Designing a minibinder for a Rhizophagus ubiquitin-like domain-containing protein

The target is a ubiquitin-like domain-containing protein from Rhizophagus, possibly a single domain of it. Its site is a largely hydrophobic surface of strand, helix and loop residues, with several polar and acidic side chains.

Target sequence: MDDNNITINCLIIPIGKLMNIPCIKVMQSITIGRSRGYSELKTAIQSRLGVPFNQIPLKICIIQVGSTIEREMDMHEDFIDIFDEEPKAEHFHFTVYPK

Starting binder, 66 residues: MKIRLKIEKEKDDEDGDFVEVEIEIEMEKGGKIYKFSFTFEFTKKQIKLIPQAVYILILVVKAIFQ

Structure prediction before any mutation:
Amino acid sequence: MDDNNITINCLIIPIGKLMNIPCIKVMQSITIGRSRGYSELKTAIQSRLGVPFNQIPLKICIIQVGSTIEREMDMHEDFIDIFDEEPKAEHFHFTVYPK
Amino acid sequence: MKIRLKIEKEKDDEDGDFVEVEIEIEMEKGGKIYKFSFTFEFTKKQIKLIPQAVYILILVVKAIFQ
């Protein structure tokens, strides 16, 4: 296991401009450096969505652990700021909405 | 609110087995019926995520209608 990386589960909410994304793209499991944050996550999601969906403005929200409560991810936050411990593989950590 | 949920196991020669989840949420407001339909694909390793995905989408639909 790579100690510098985390794996995060993102649920792409297929509403509005995202309503027609392929079903296989709705769930996105992304392995990314733990010192990364908003910009890198957004870029990774856009890459996974591909053309033409990769140009849709996105709102990334953090799902609070043990809760259904979400908050918008700050563009200056990194994953170290968000996760006190390794994210659990059995939960979603982020939701992604069209802006 | 009425909810229909269909879960099917699919076989794919290229990627192996997947679980397909279809959810239809029906809302009534002002005598009108509104339907929201979503389809998701999960690998077998992702099956544990299905309940949370369904729950989040129900909340999203509720938030749209308030």

All structures and binding outcomes here come from computation, not from experiments.

The binder's third strand lies along target P14, C23, I24, V26 and M27, with a backbone hydrogen bond from binder E41 to target C23. Its helix covers target L11, I13, I15, T68 and the loop from E90 to F92. Each step mutates the current lead, the best binder so far, and is compared with it.

Step 1. What do F40Y and Q52R do to the starting design?

Result: It ranks far worse. On the strand, Y40 adds a hydrogen bond to the target's I12 backbone. On the helix, R52 bonds to the backbone of target E90 instead of F92. The helix also loses contacts with target T95, I13 and I15, which may outweigh the new polar bonds.

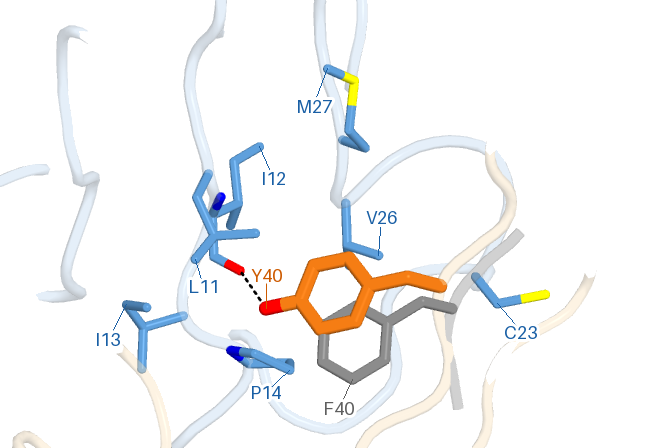
F40Y, with the old side chain gray, the new one orange, and target residues including L11, I12 and V26 blue. The close-ups each come from a single predicted structure, whose polar contacts are dashed; only those that persist from model to model count as bonds in the text.

Step 2. How does T39Y on the strand fare with L49A on the helix?

Result: The pair is predicted to be severely damaging. Y39 adds contact with target I24, but A49 no longer reaches target N9, and binder F40 and E41 lose some packing. Alanine may leave leucine's space underfilled, though either mutation could be responsible.

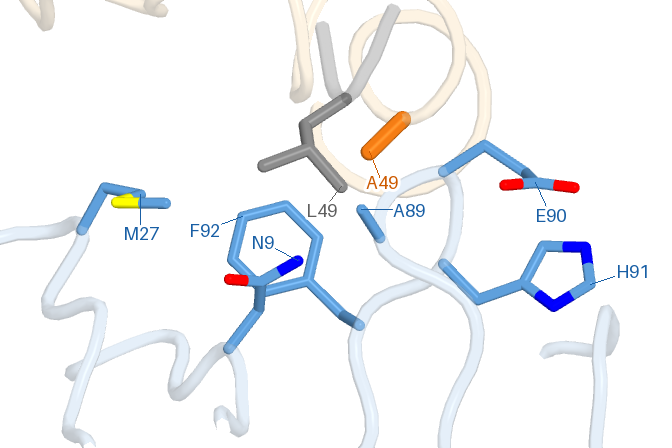
L49A beside target N9, E90, H91 and F92.

Step 3. What happens with T39I and A53L?

Result: By the model, the variant is far less likely to bind. It cannot be placed reliably, so its contacts are unknown. In the lead, T39 meets target C23 and A53 sits against target L11 and F92, where leucine may not fit.

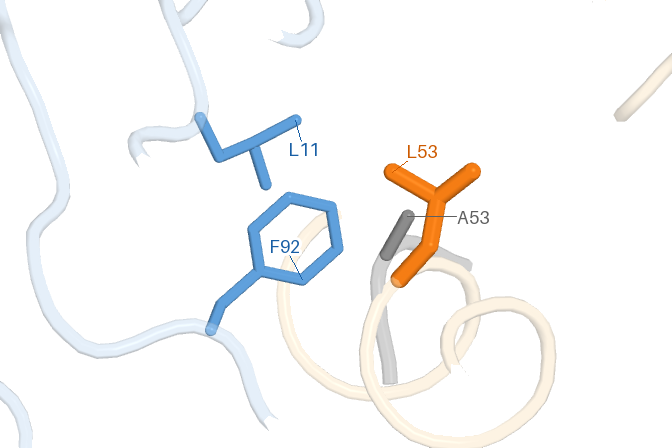
A53L with target L11 and F92.

Step 4. Do E41A and L59T make a difference?

Result: They are predicted to be tolerated, ranking about the same, and the lead stays. A41 keeps the hydrogen bond to target C23, which runs between backbones and needs no glutamate. T59 touches target T68 as leucine does.

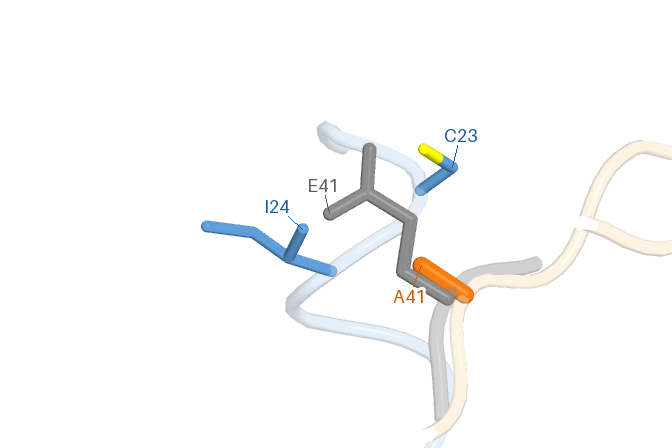
E41A next to target C23 and I24.

Step 5. What about Q46V, in the loop before the helix, with A53Y?

Result: This design ranks far worse. The model finds no dependable pose to compare with the lead, where Q46 touches target M27. A second large replacement for A53 again suggests crowding at target L11 and F92, although neither is tested alone.

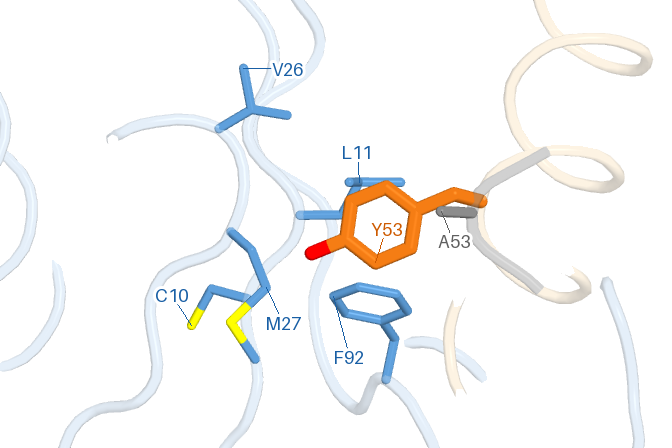
A53Y laid onto the earlier design's pose, near target L11, V26, M27 and F92.

Step 6. How does the helix take K48Y and V60F?

Result: The mutations are predicted to be strongly damaging. K48 rests against the target's acidic E90, which Y48 only grazes. F60 keeps valine's contacts with target I13, I15 and Y97. Lost charge attraction or an oversized ring could be the cause.

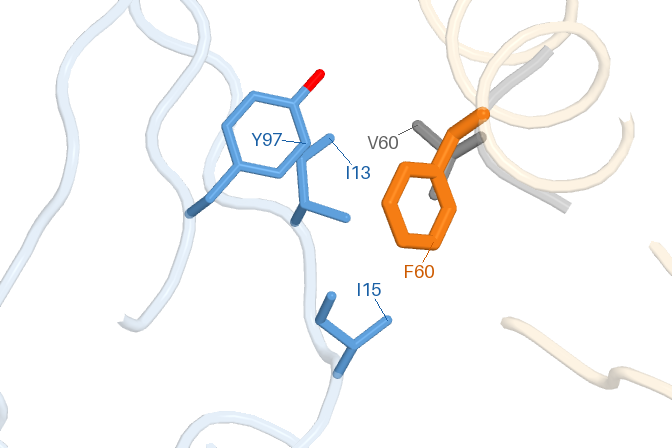
V60F among target I13, I15 and Y97.

Step 7. What follows from Q46K and L59R?

Result: The pair is predicted to be advantageous, and both mutations enter the current lead. K46 stays against target M27 and adds a hydrogen bond to target S29. R59 adds hydrogen bonds to the side chain and backbone of target T68, which leucine's side chain cannot make. Long hydrogen-bond donors seem to suit these polar spots, though the credit cannot be divided.

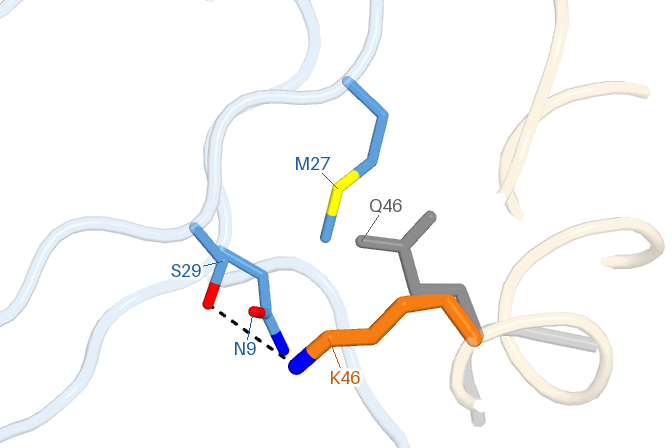
Q46K with target N9, M27 and S29.

Step 8. Where do L57E and R59H leave the design?

Result: It is far less likely to bind, by the model, and has no reliable placement. L57E puts a charge where leucine meets the target's hydrophobic I13, probably a costly burial. Histidine may also be too short to replace the bonds from R59 to target T68.

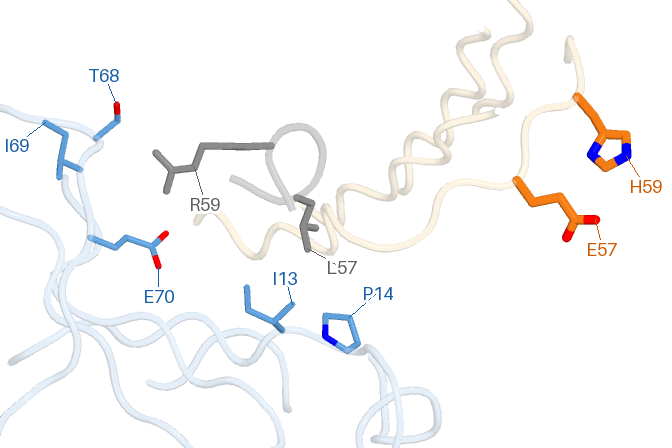
R59H and L57E laid onto the earlier design's pose, near target I13, T68 and E70.

Step 9. How do F40W and I64L compare with the current lead?

Result: They rank worse. W40 still touches target V26, and L64, near the helix end, still touches target I15. However, binder K46 loses its bond to target S29 and binder L57 leaves target I13, perhaps because the larger ring shifts the fit.

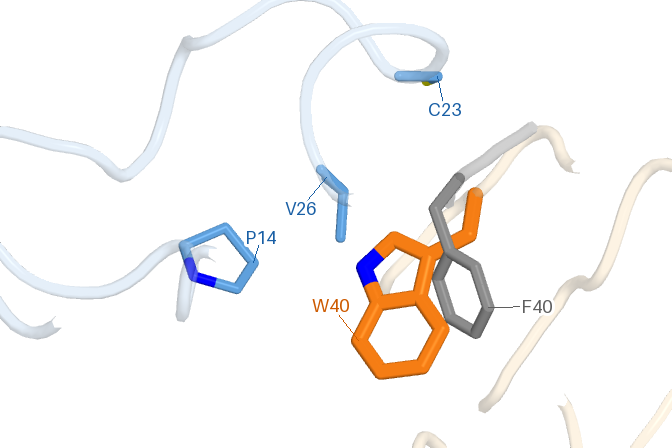
F40W near target P14, C23 and V26.

Step 10. What is the effect of T39F with V60I?

Result: The predicted damage is large. F39 keeps threonine's contact with target C23. I60 holds target I13 and Y97, but both it and binder I64 lose target I15, hinting that this end of the helix is sensitive to shape.

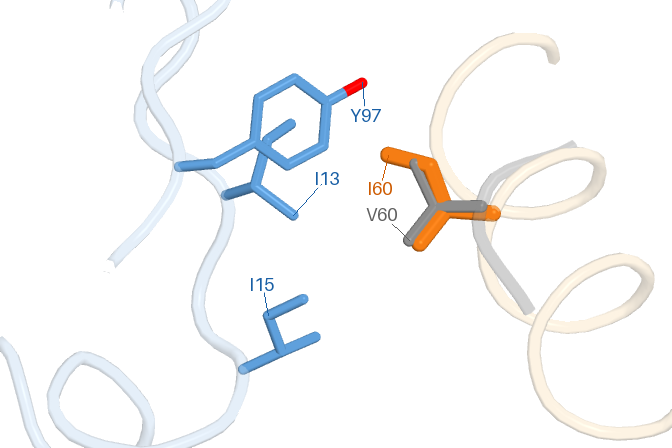
V60I with target I13, I15 and Y97.

Step 11. What if the helix carries L49M and I56Y?

Result: The design is less likely to bind, by the model. M49 keeps leucine's partners, while Y56 adds target I63, E70 and a hydrogen bond to the target's T68 backbone. Binder K46 loses its bond to target S29, and binder R59 its packing against target T68. With both gains and losses, the contacts do not clearly explain the outcome.

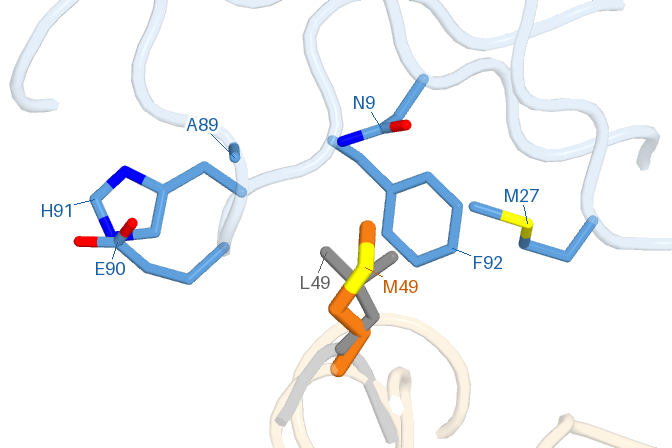
L49M beside target N9, M27, E90 and F92.

Step 12. How do the binder mutations M27V and K46T fare?

Result: The variant ranks worse. Binder position 27, in the second strand, has no lasting target contact before or after. T46 still touches the target's own M27 but loses the bond to target S29, probably for lack of reach. The backbone bond from binder E41 to target C23 also disappears.

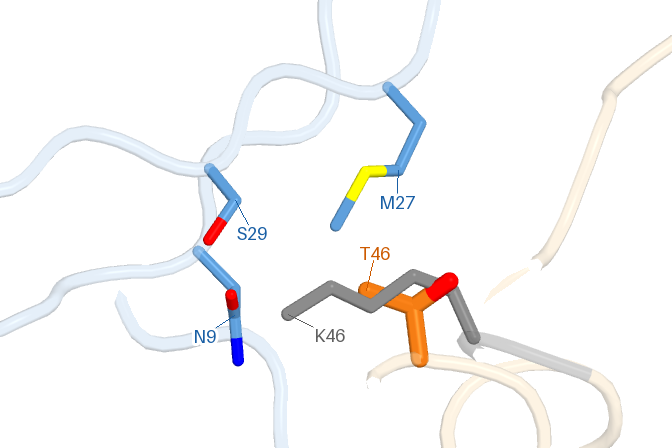
K46T near target N9, M27 and S29.

Step 13. What comes of F40M and A63D?

Result: The design ranks better and becomes the current lead. M40 keeps the contact with target V26, while helix position 63 makes no consistent contact either way. Binder F38 gains target I15, R59 shifts its packing from target T68 to E70, and L49 loses target M27. Flexible methionine may let the strand settle more easily than a ring does, but an indirect effect of D63 is possible.

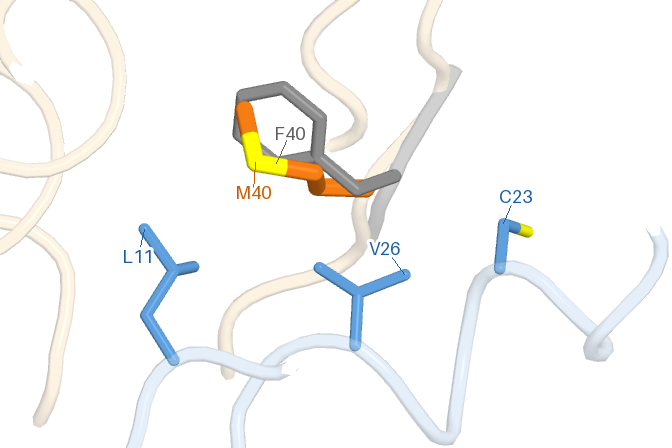
F40M with target L11, C23 and V26.

Step 14. What do F38K and L49P bring?

Result: They are predicted to be very damaging. On the strand, K38 gives up target I15 and bonds to the backbones of target M19 and I21. P49 loses target N9, and proline, lacking a backbone NH, may distort the helix. Contacts with target S29, I13 and E70 are lost elsewhere.

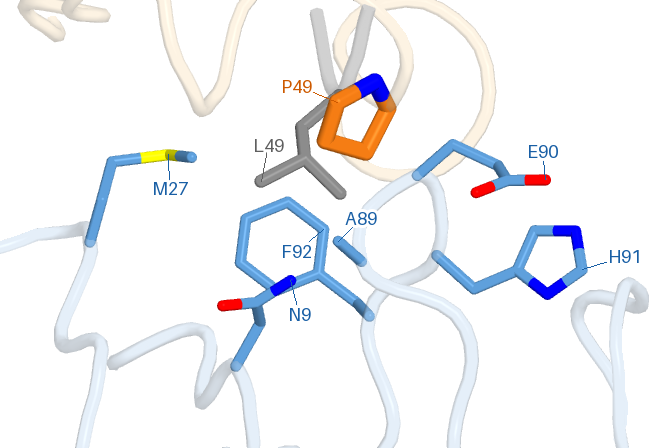
L49P beside target N9, E90, H91 and F92.

Step 15. Does the ranking move with D13E and E41H?

Result: It stays about level, so neither is kept. Binder loop position 13 does not steadily engage the target in either form. H41 preserves the backbone bond to target C23 and the packing against target C23 and I24.

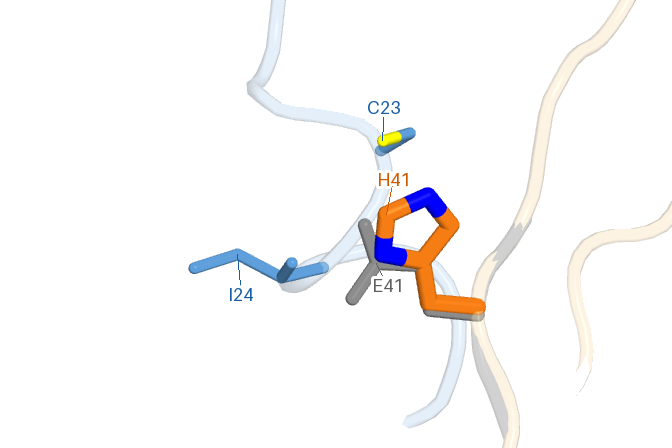
E41H next to target C23 and I24.

Step 16. How does the design respond to L49Y and R59S?

Result: It ranks far worse, and no trustworthy pose emerges. Tyrosine may be too bulky for leucine's place between target N9 and F92. Serine cannot reproduce the salt bridge that R59 now makes with target E70.

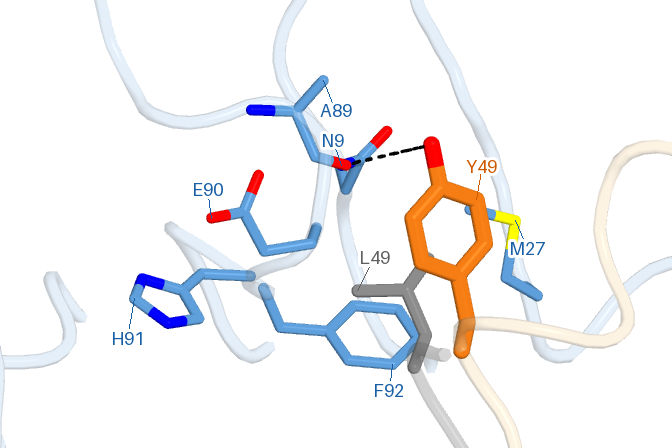
L49Y with target N9, E90, H91 and F92.

Step 17. What happens when E24S accompanies E41H?

Result: The pair is predicted to be tolerated, with no clear gain, and the lead is unchanged. Binder position 24, in the second strand, has no stable target contact as glutamate or serine. H41 again keeps the contacts with target C23 and I24.

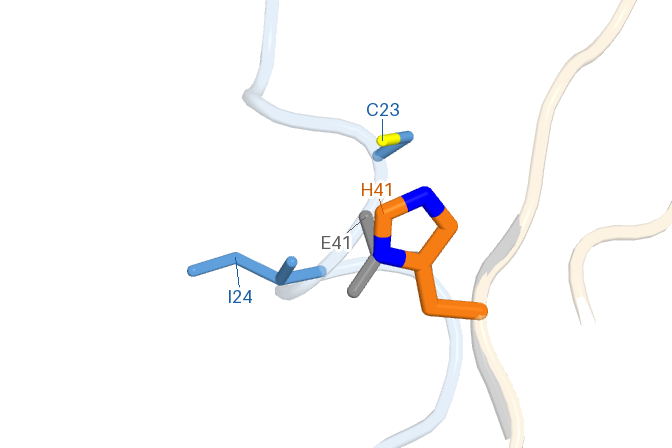
E41H alongside target C23 and I24.

The best design overall comes from step 13. It carries F40M, Q46K, L59R and A63D, and ranks far better than the start, with a confidently predicted interface.

Final sequence: MKIRLKIEKEKDDEDGDFVEVEIEIEMEKGGKIYKFSFTMEFTKKKIKLIPQAVYILIRVVKDIFQ

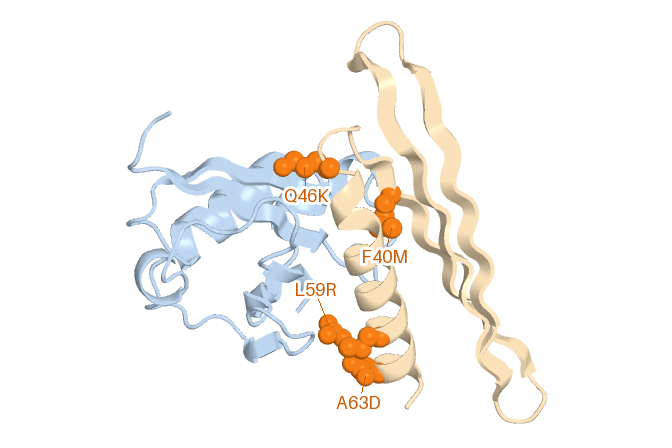
The final complex, with the target pale blue, the binder pale orange and the side chains that differ from the start as orange spheres.

For this target, the predictions favor a closely fitted hydrophobic center. On the binder helix, that means leucine at 49 against target N9 and E90 to F92, a small residue at 53 against target L11 and F92, and aliphatic side chains at 56, 57, 60 and 64 over target L11, I13 and I15. On the strand, they favor F38 against target P14 and I15, flexible M40 against target V26, and a backbone bond from position 41 to target C23, which glutamate, alanine and histidine all support.

Around that center, the predictions favor long, positive side chains: K46 bonds to target N9 and S29, R59 engages target T68 and E70, and K48 lies against target E90.

They disfavor designs with larger residues at binder positions 39, 53, 56 or 60, larger rings at 40, replacements for L49, a charge at 38 or 57, or shorter substitutes for K46 and R59. Because every step pairs two mutations, these preferences for single positions remain inferences.